# Fitting a helical minibinder to a DUF6079 domain

The site on this bacterial DUF6079 domain-containing protein poses a problem of mixed chemistry. Its helices present leucines, isoleucines and a tryptophan right beside aspartates and glutamates. A binder has to cover the greasy side chains without stripping water from charges it cannot pair.

Target sequence: METAPFCPHCSFKPAAESSSTPAGAILEALDDELDRLLSEWTQTLLANLDDPTTKENLKLLKSQSRELVDNFLQNKALPDELDYDFIQALREVLSGLVKIEVKIDALKTALLKGGTPVTMEELKKRFDDHLSDLTKGKDLSKVRIVLE

Starting binder, 93 residues: GLLSELADDLFELRALSFSSIEGIQDGFKIIRRYLDAYSDDPDLKKLRKEFDAAEALLDAAADEISDEEIALAAAVLSKLPRALFIAAFRRNQ

The two are predicted to dock like this:
Amino acid sequence: METAPFCPHCSFKPAAESSSTPAGAILEALDDELDRLLSEWTQTLLANLDDPTTKENLKLLKSQSRELVDNFLQNKALPDELDYDFIQALREVLSGLVKIEVKIDALKTALLKGGTPVTMEELKKRFDDHLSDLTKGKDLSKVRIVLE
Amino acid sequence: GLLSELADDLFELRALSFSSIEGIQDGFKIIRRYLDAYSDDPDLKKLRKEFDAAEALLDAAADEISDEEIALAAAVLSKLPRALFIAAFRRNQ
């Protein structure tokens, strides 16, 4: 190709790098840098997700959100379209979640403390009050309750 | 925060047509906001320099941009949201 080493026969009409469009060259350089960054940073993100603490956080995601992160881990590539659900799932798993373990016996005790029989409305109130006590002072958007 | 703002602008970006120079220019303006927010990120320094040069050229010489160059710009705009998304995660970890 004309980009090969210069020869005397070709010197009169050197490859005209100045005749290639400046916009094309700039846009290609930007495209190449994006490819480099995407590859490098996707690998870093995958490595950060391959962490014992992050794997525990993954178990605390809602099933739909967990599937989105699992698909990313399996495909080793960001989805073509980044939507709110995917972004939120990654934020939750990487920023941390608050696990609150609730023993069934403790829940039973809390629900029975006011006596039975009980109306549906009072039972709901006892449940809500108990959850409020357990989650007091915590960011509810990050709380995940595990029954055991 | 920056991640939620990025998500909102990604939806705005999807509504643009990248078959014309005007749509390309609008796409670059949307992305400009994120690059300005990351102006202190050394890992983005080269990207920011090249983005600035591309945006300036598109603004100054829009009538001279070929269909092939519009297609290159569209390809760039399809990759930028993913790169900026990862940059935002790296910053907020």

All structures and binding effects here come from computation, and none was measured in a lab. Each step mutates the parent, meaning the best design so far. Mutations always refer to the binder.

## 1. F11Y/L72Q

Carrying F11Y/L72Q, the complex is predicted to be about as stable as the parent's, so the parent stays. In helix 1, F11 packs against target Y84, while Y11 finds no steady partner. In helix 4, Q72 keeps leucine's contact with target L27 but loses E28. Neither lost contact seems essential.

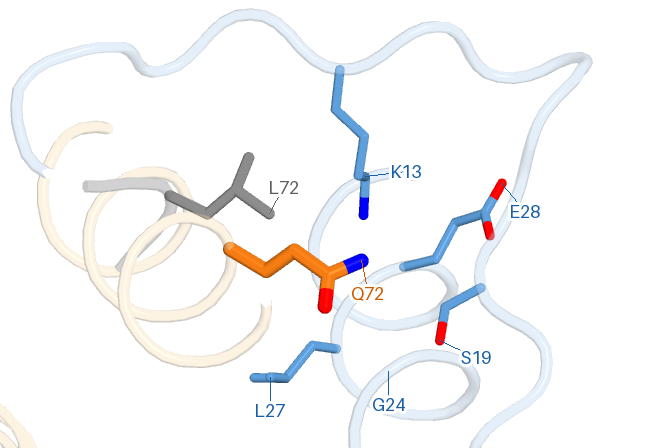
L72Q near target G24, L27 and E28, with the old side chain gray, the new one orange and target residues blue. These views use one predicted model apiece and draw its polar contacts as dashes; the discussion ignores those that don't recur across predictions.

## 2. S4D/F85Y

In terms of predicted binding, S4D/F85Y is an improvement and becomes the parent. In helix 1, S4 grazes target R91, whereas D4 grazes target Y84. In helix 4, Y85 retains phenylalanine's packing on target L82 and I87 but gives up L90. These contacts don't explain the gain.

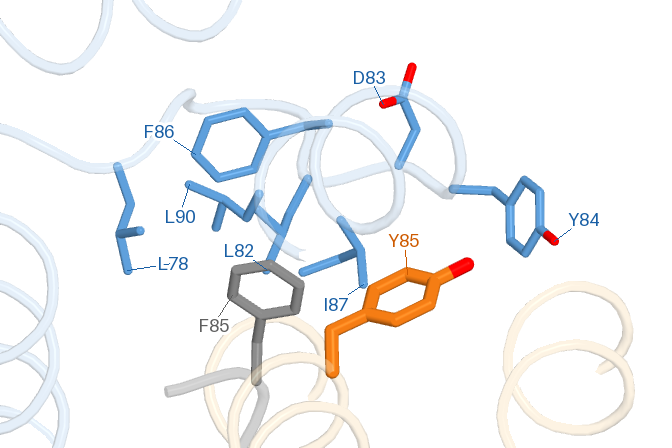
F85Y beside target L82, I87 and L90.

## 3. A54S/A87N/F89K

The A54S/A87N/F89K variant is predicted to bind far more weakly than its parent, with no reliable docking. Parent A54, in helix 3, brushes target I26, L27 and L30. In helix 4, A87 rests on target W41, and F89 lies among target L45, I87, L90, R91 and L94. Every replacement brings polarity to largely nonpolar surface. Burying lysine looks especially costly, though nothing isolates it.

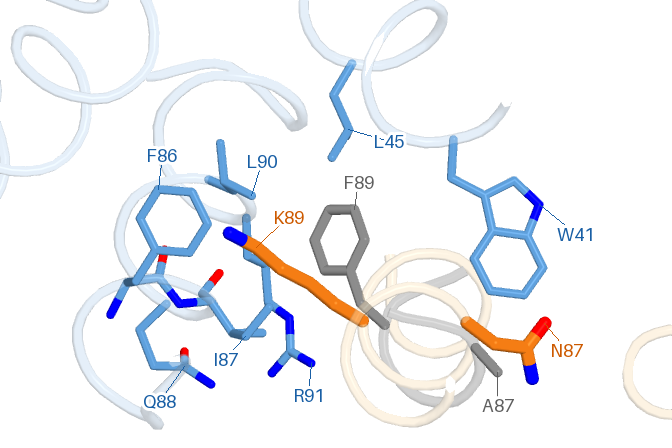
F89K and A87N overlaid on the parent's pose, near target W41, L45, L90 and R91.

## 4. A7V/D8R

With A7V/D8R, the modelled complex appears far less stable and has no dependable pose. Neither helix 1 residue touches the target steadily in the parent, so contacts offer no explanation. Valine's low helix propensity could contribute, but that is a guess.

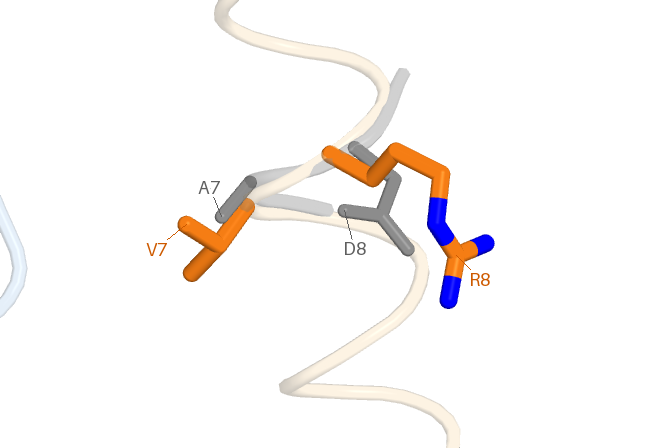
A7V and D8R overlaid on the parent's pose, with no target residue close enough to draw.

## 5. D43L/L44I/L72E

For predicted binding, D43L/L44I/L72E is a large step backward, leaving the placement uncertain. In the parent's helix 3, D43 skims target L37 and W41, and L44 packs on that tryptophan. L72 lies against target L27, E28 and D31. Glutamate there could repel both acids, a problem the neutral glutamine of step 1 avoids. The other mutations may also matter.

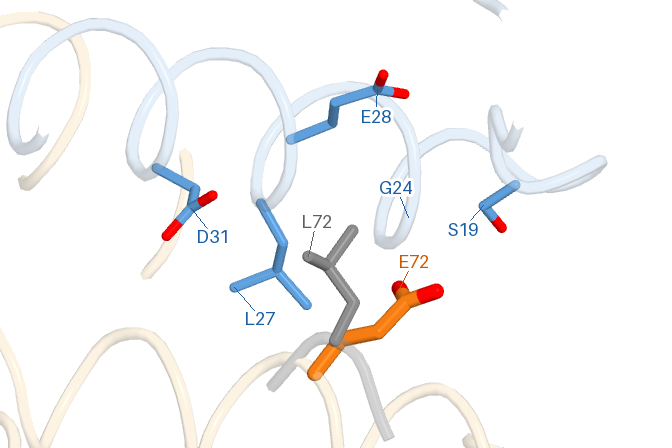
L72E near target L27, E28 and D31.

## 6. K46R/A54G

Built from the same parent, K46R/A54G is expected to be a much weaker binder, without a convincing pose. K46, in helix 3, forms a salt bridge with target E33, which arginine could in principle preserve. Glycine removes the methyl facing target I26, L27 and L30 and tends to loosen helices. Both A54 replacements appear in losing variants, though neither is tested alone.

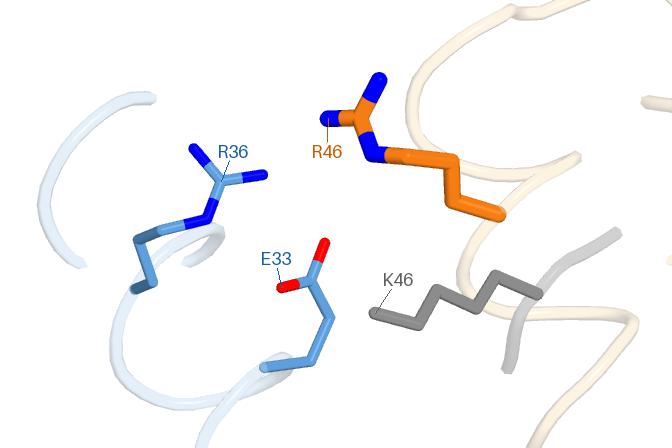
K46R beside target E33 and R36.

## 7. L47K/K79E

Carrying L47K/K79E, the complex appears far less stable in the model and cannot be placed reliably. Parent L47, in helix 3, packs against target E33, L34 and L37. K79, in helix 4, forms salt bridges with target D31 and D35. The likely trouble is a charge pushed against leucines, an acid facing acids, or both.

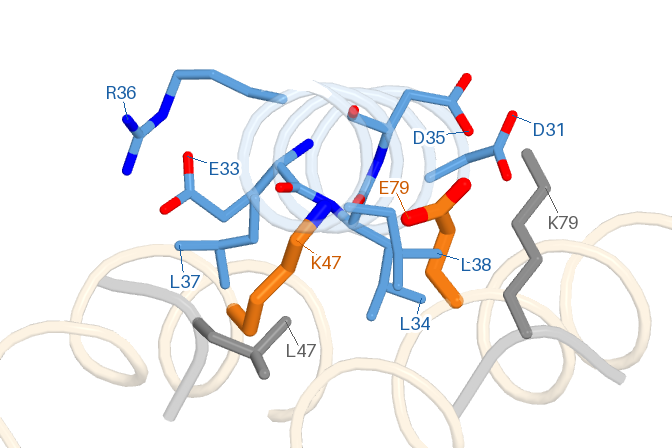
K79E and L47K overlaid on the parent's pose, near target D31, L34, D35 and L37.

## 8. F51V/A53N

In binding terms, F51V/A53N is a predicted loss. Both sit in helix 3: V51 still meets target L30, and N53 only brushes target I26, as alanine does. However, binder F28 loses target L30, and binder L47 loses target E33 and L37. Shrinking the aromatic ring may disturb the surrounding packing.

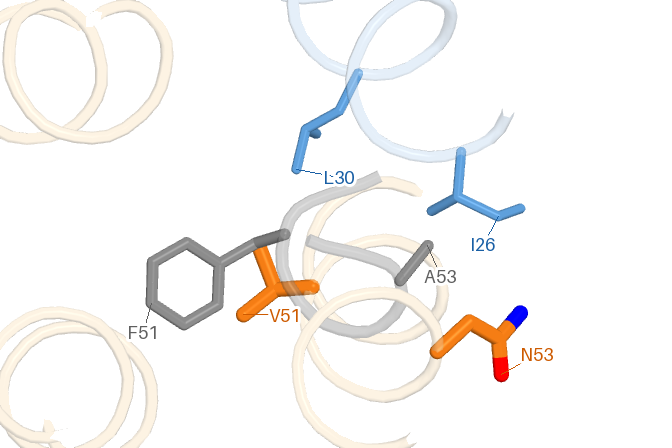
F51V and A53N near target I26 and L30.

## 9. A73V/R82I

The A73V/R82I variant is computed to bind more weakly than its parent. In helix 4, V73 stays on target L27, while I82 keeps arginine's contact with target L82 and adds L38. Binder E69 loses its hydrogen bond to the target G24 backbone. Perhaps valine crowds that end of the helix, or the positive charge near target D80 is missed.

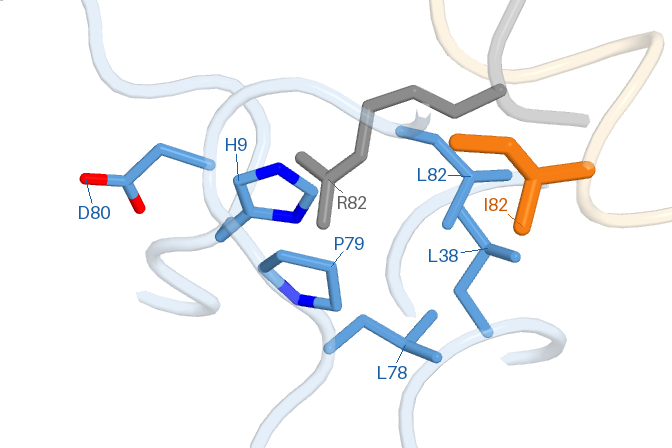
R82I among target L38, L78, D80 and L82.

## 10. L47M/I86T

With L47M/I86T, the predicted complex is much less stable and lacks a trustworthy pose. Methionine keeps position 47 nonpolar beside target L34 and L37, though it is more flexible. Parent I86, in helix 4, packs on target W41, L78 and L82, a setting that should suit a smaller, polar threonine poorly. Either change could be responsible.

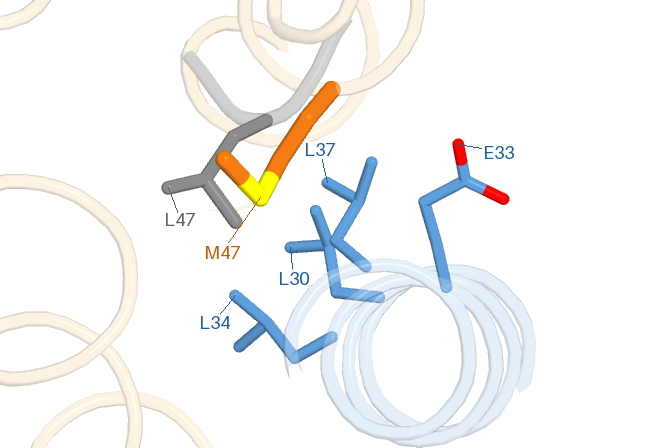
L47M near target L30, E33, L34 and L37.

## 11. L44A/F51Y/E69D

For modelled binding, L44A/F51Y/E69D is a major setback, with no settled pose. Alanine removes most of the side chain that meets target W41, and tyrosine adds a hydroxyl near target L30. Parent E69, in helix 4, hydrogen-bonds to target T21 and the G24 backbone, which the shorter aspartate may not reach. The effects can't be separated.

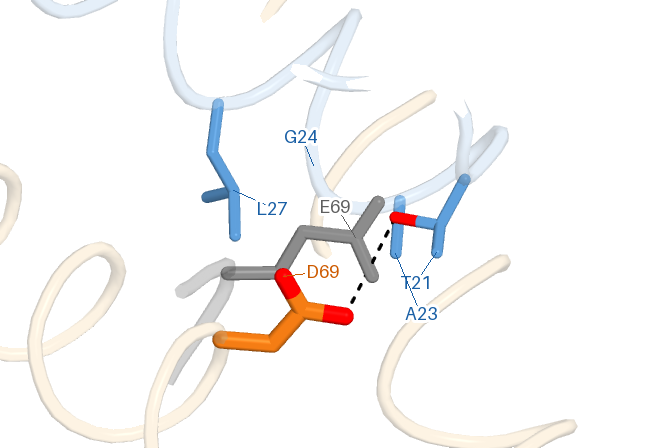
E69D near target T21, A23 and G24.

## 12. L47V/Y85L

The L47V/Y85L variant is predicted to be the stronger binder and takes over as parent. V47 trades target E33 and L37 for L30 while keeping L34. L85 covers target L82 and I87 just as tyrosine does, so a ring appears unnecessary there. Binder L10 also gains target L82, and binder R14 hydrogen-bonds to its backbone. Smaller hydrophobic side chains may let the helices seat better.

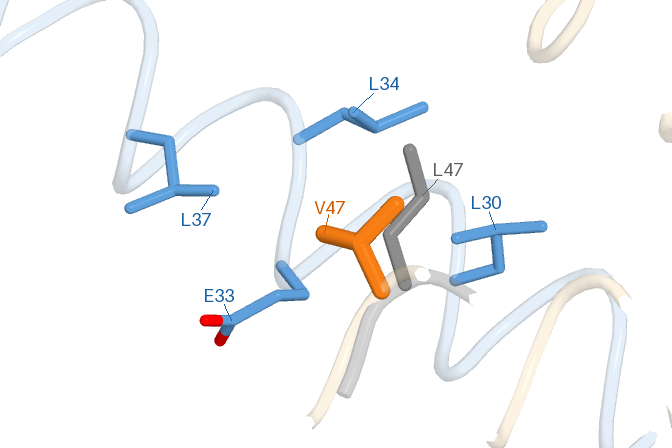
L47V beside target L30, E33, L34 and L37.

## 13. E50P/F89W

Carrying E50P/F89W, the complex is computed to be far less stable. P50 keeps target L30 but loses A29, and proline inside helix 3 removes a backbone hydrogen-bond donor. W89 keeps target L94 and reaches L45 but leaves L90 and R91. The salt bridges from binder K46 to target E33 and binder R82 to target D80 also disappear, suggesting a wider shift.

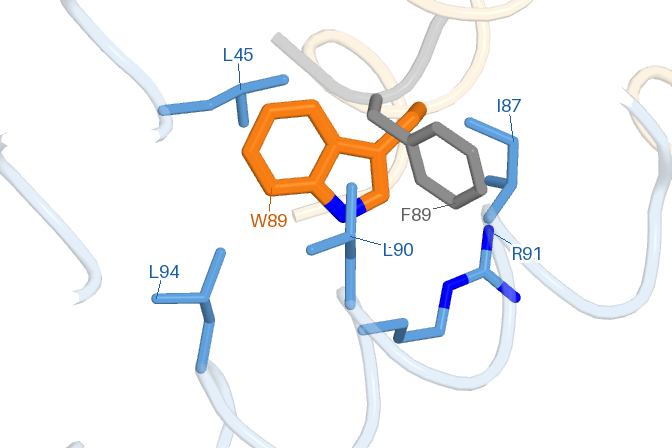
F89W near target L45, L90, R91 and L94, with the parent overlaid on the variant's pose.

## 14. R14M/A73I

In predicted binding, R14M/A73I falls far behind the parent. In helix 1, M14 packs on target L82, D83 and I87 but cannot replace arginine's hydrogen bond to the L82 backbone. I73 still contacts target L27, while binder A54 loses it. Together with step 9, this hints that position 73 has little room for branching.

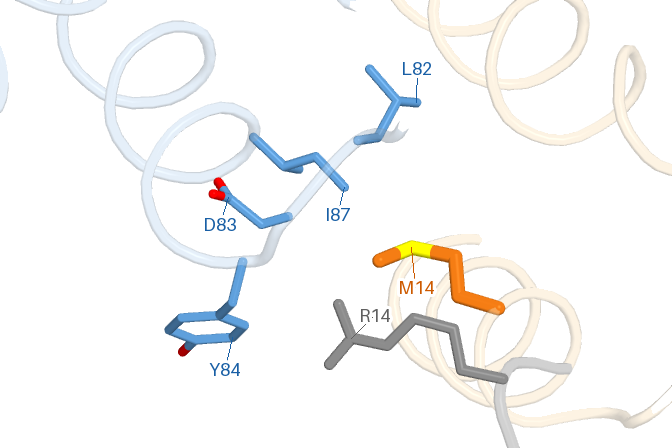
R14M near target L82, D83 and I87, with the parent overlaid on the variant's pose.

## 15. D8R/R14Y/A83L

Built from the step 12 design, D8R/R14Y/A83L is expected to bind more strongly and becomes the parent. Y14 preserves the hydrogen bond to the target L82 backbone and adds packing on E81 and L82. In helix 4, A83 reaches only target L38, whereas L83 also covers L37 and W41, plausibly filling spare space. R8, like D8, has no steady contact. Its tolerance here casts suspicion on A7V in step 4.

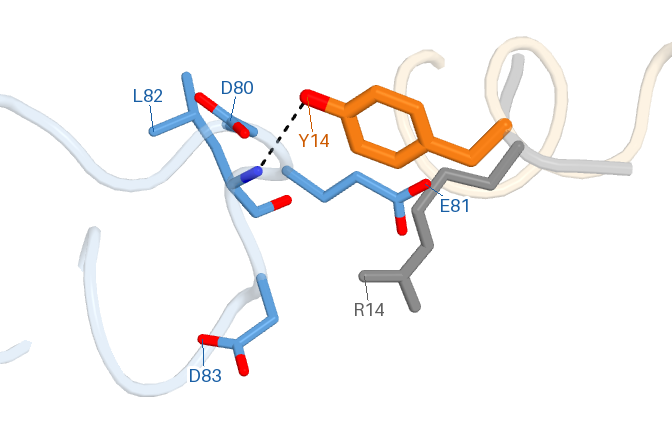
R14Y beside target D80, E81, L82 and D83.

## 16. D43P/A53R/R90L

With D43P/A53R/R90L, the complex is predicted to be about as stable as before, and the parent is retained. P43 keeps target W41 and adds L37, and R53 packs on target I26 as alanine does. In helix 4, L90 swaps arginine's contact with target W41 for T44. These positions may be forgiving, or the effects may cancel.

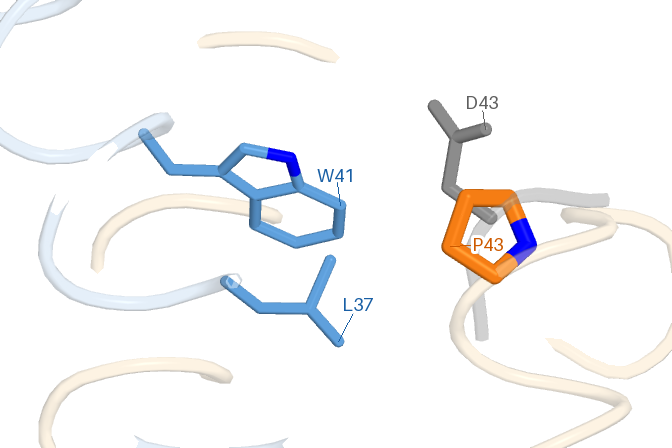
D43P beside target L37 and W41.

## The resulting design

The best design comes from step 15 and carries S4D/D8R/R14Y/L47V/A83L/F85L. It is predicted to bind far better than the start, with a confidently modelled interface in which D4 now forms a salt bridge with target R91.

Its sequence: GLLDELARDLFELYALSFSSIEGIQDGFKIIRRYLDAYSDDPDLKKVRKEFDAAEALLDAAADEISDEEIALAAAVLSKLPRLLLIAAFRRNQ

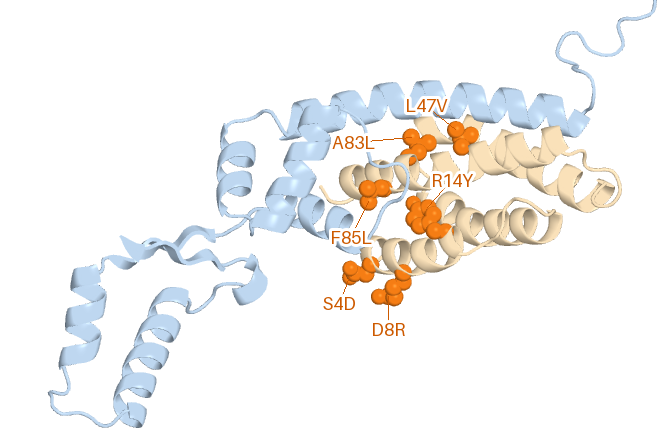
The whole final complex, with the target pale blue, the binder pale orange and side chains that differ from the start as orange spheres.

## What this target wants

The predictions favor a continuous nonpolar face on binder helices 3 and 4. Small A54 and A73 sit against target L27, while V47, F51, V76 and L80 cover target L30 and L34. Medium-sized aliphatic residues L44, L83 and I86 surround target W41. Binder L85 meets target L82 and I87, and F89 meets target L90 and L94.

Around that face, the favored designs pair charges: binder K46 with target E33, K79 with D31 and D35, R82 with D80, and D4 with R91. They also keep hydrogen-bonding side chains long enough to reach the target backbone, with E69 at target G24 and Y14 at target L82.

The models argue against acids at binder positions 72 and 79, polar residues at 86 and 89, lysine at 47, branching at 73, and glycine or proline in the middle of helix 3. Since every variant combines mutations, these single-position preferences remain inferences.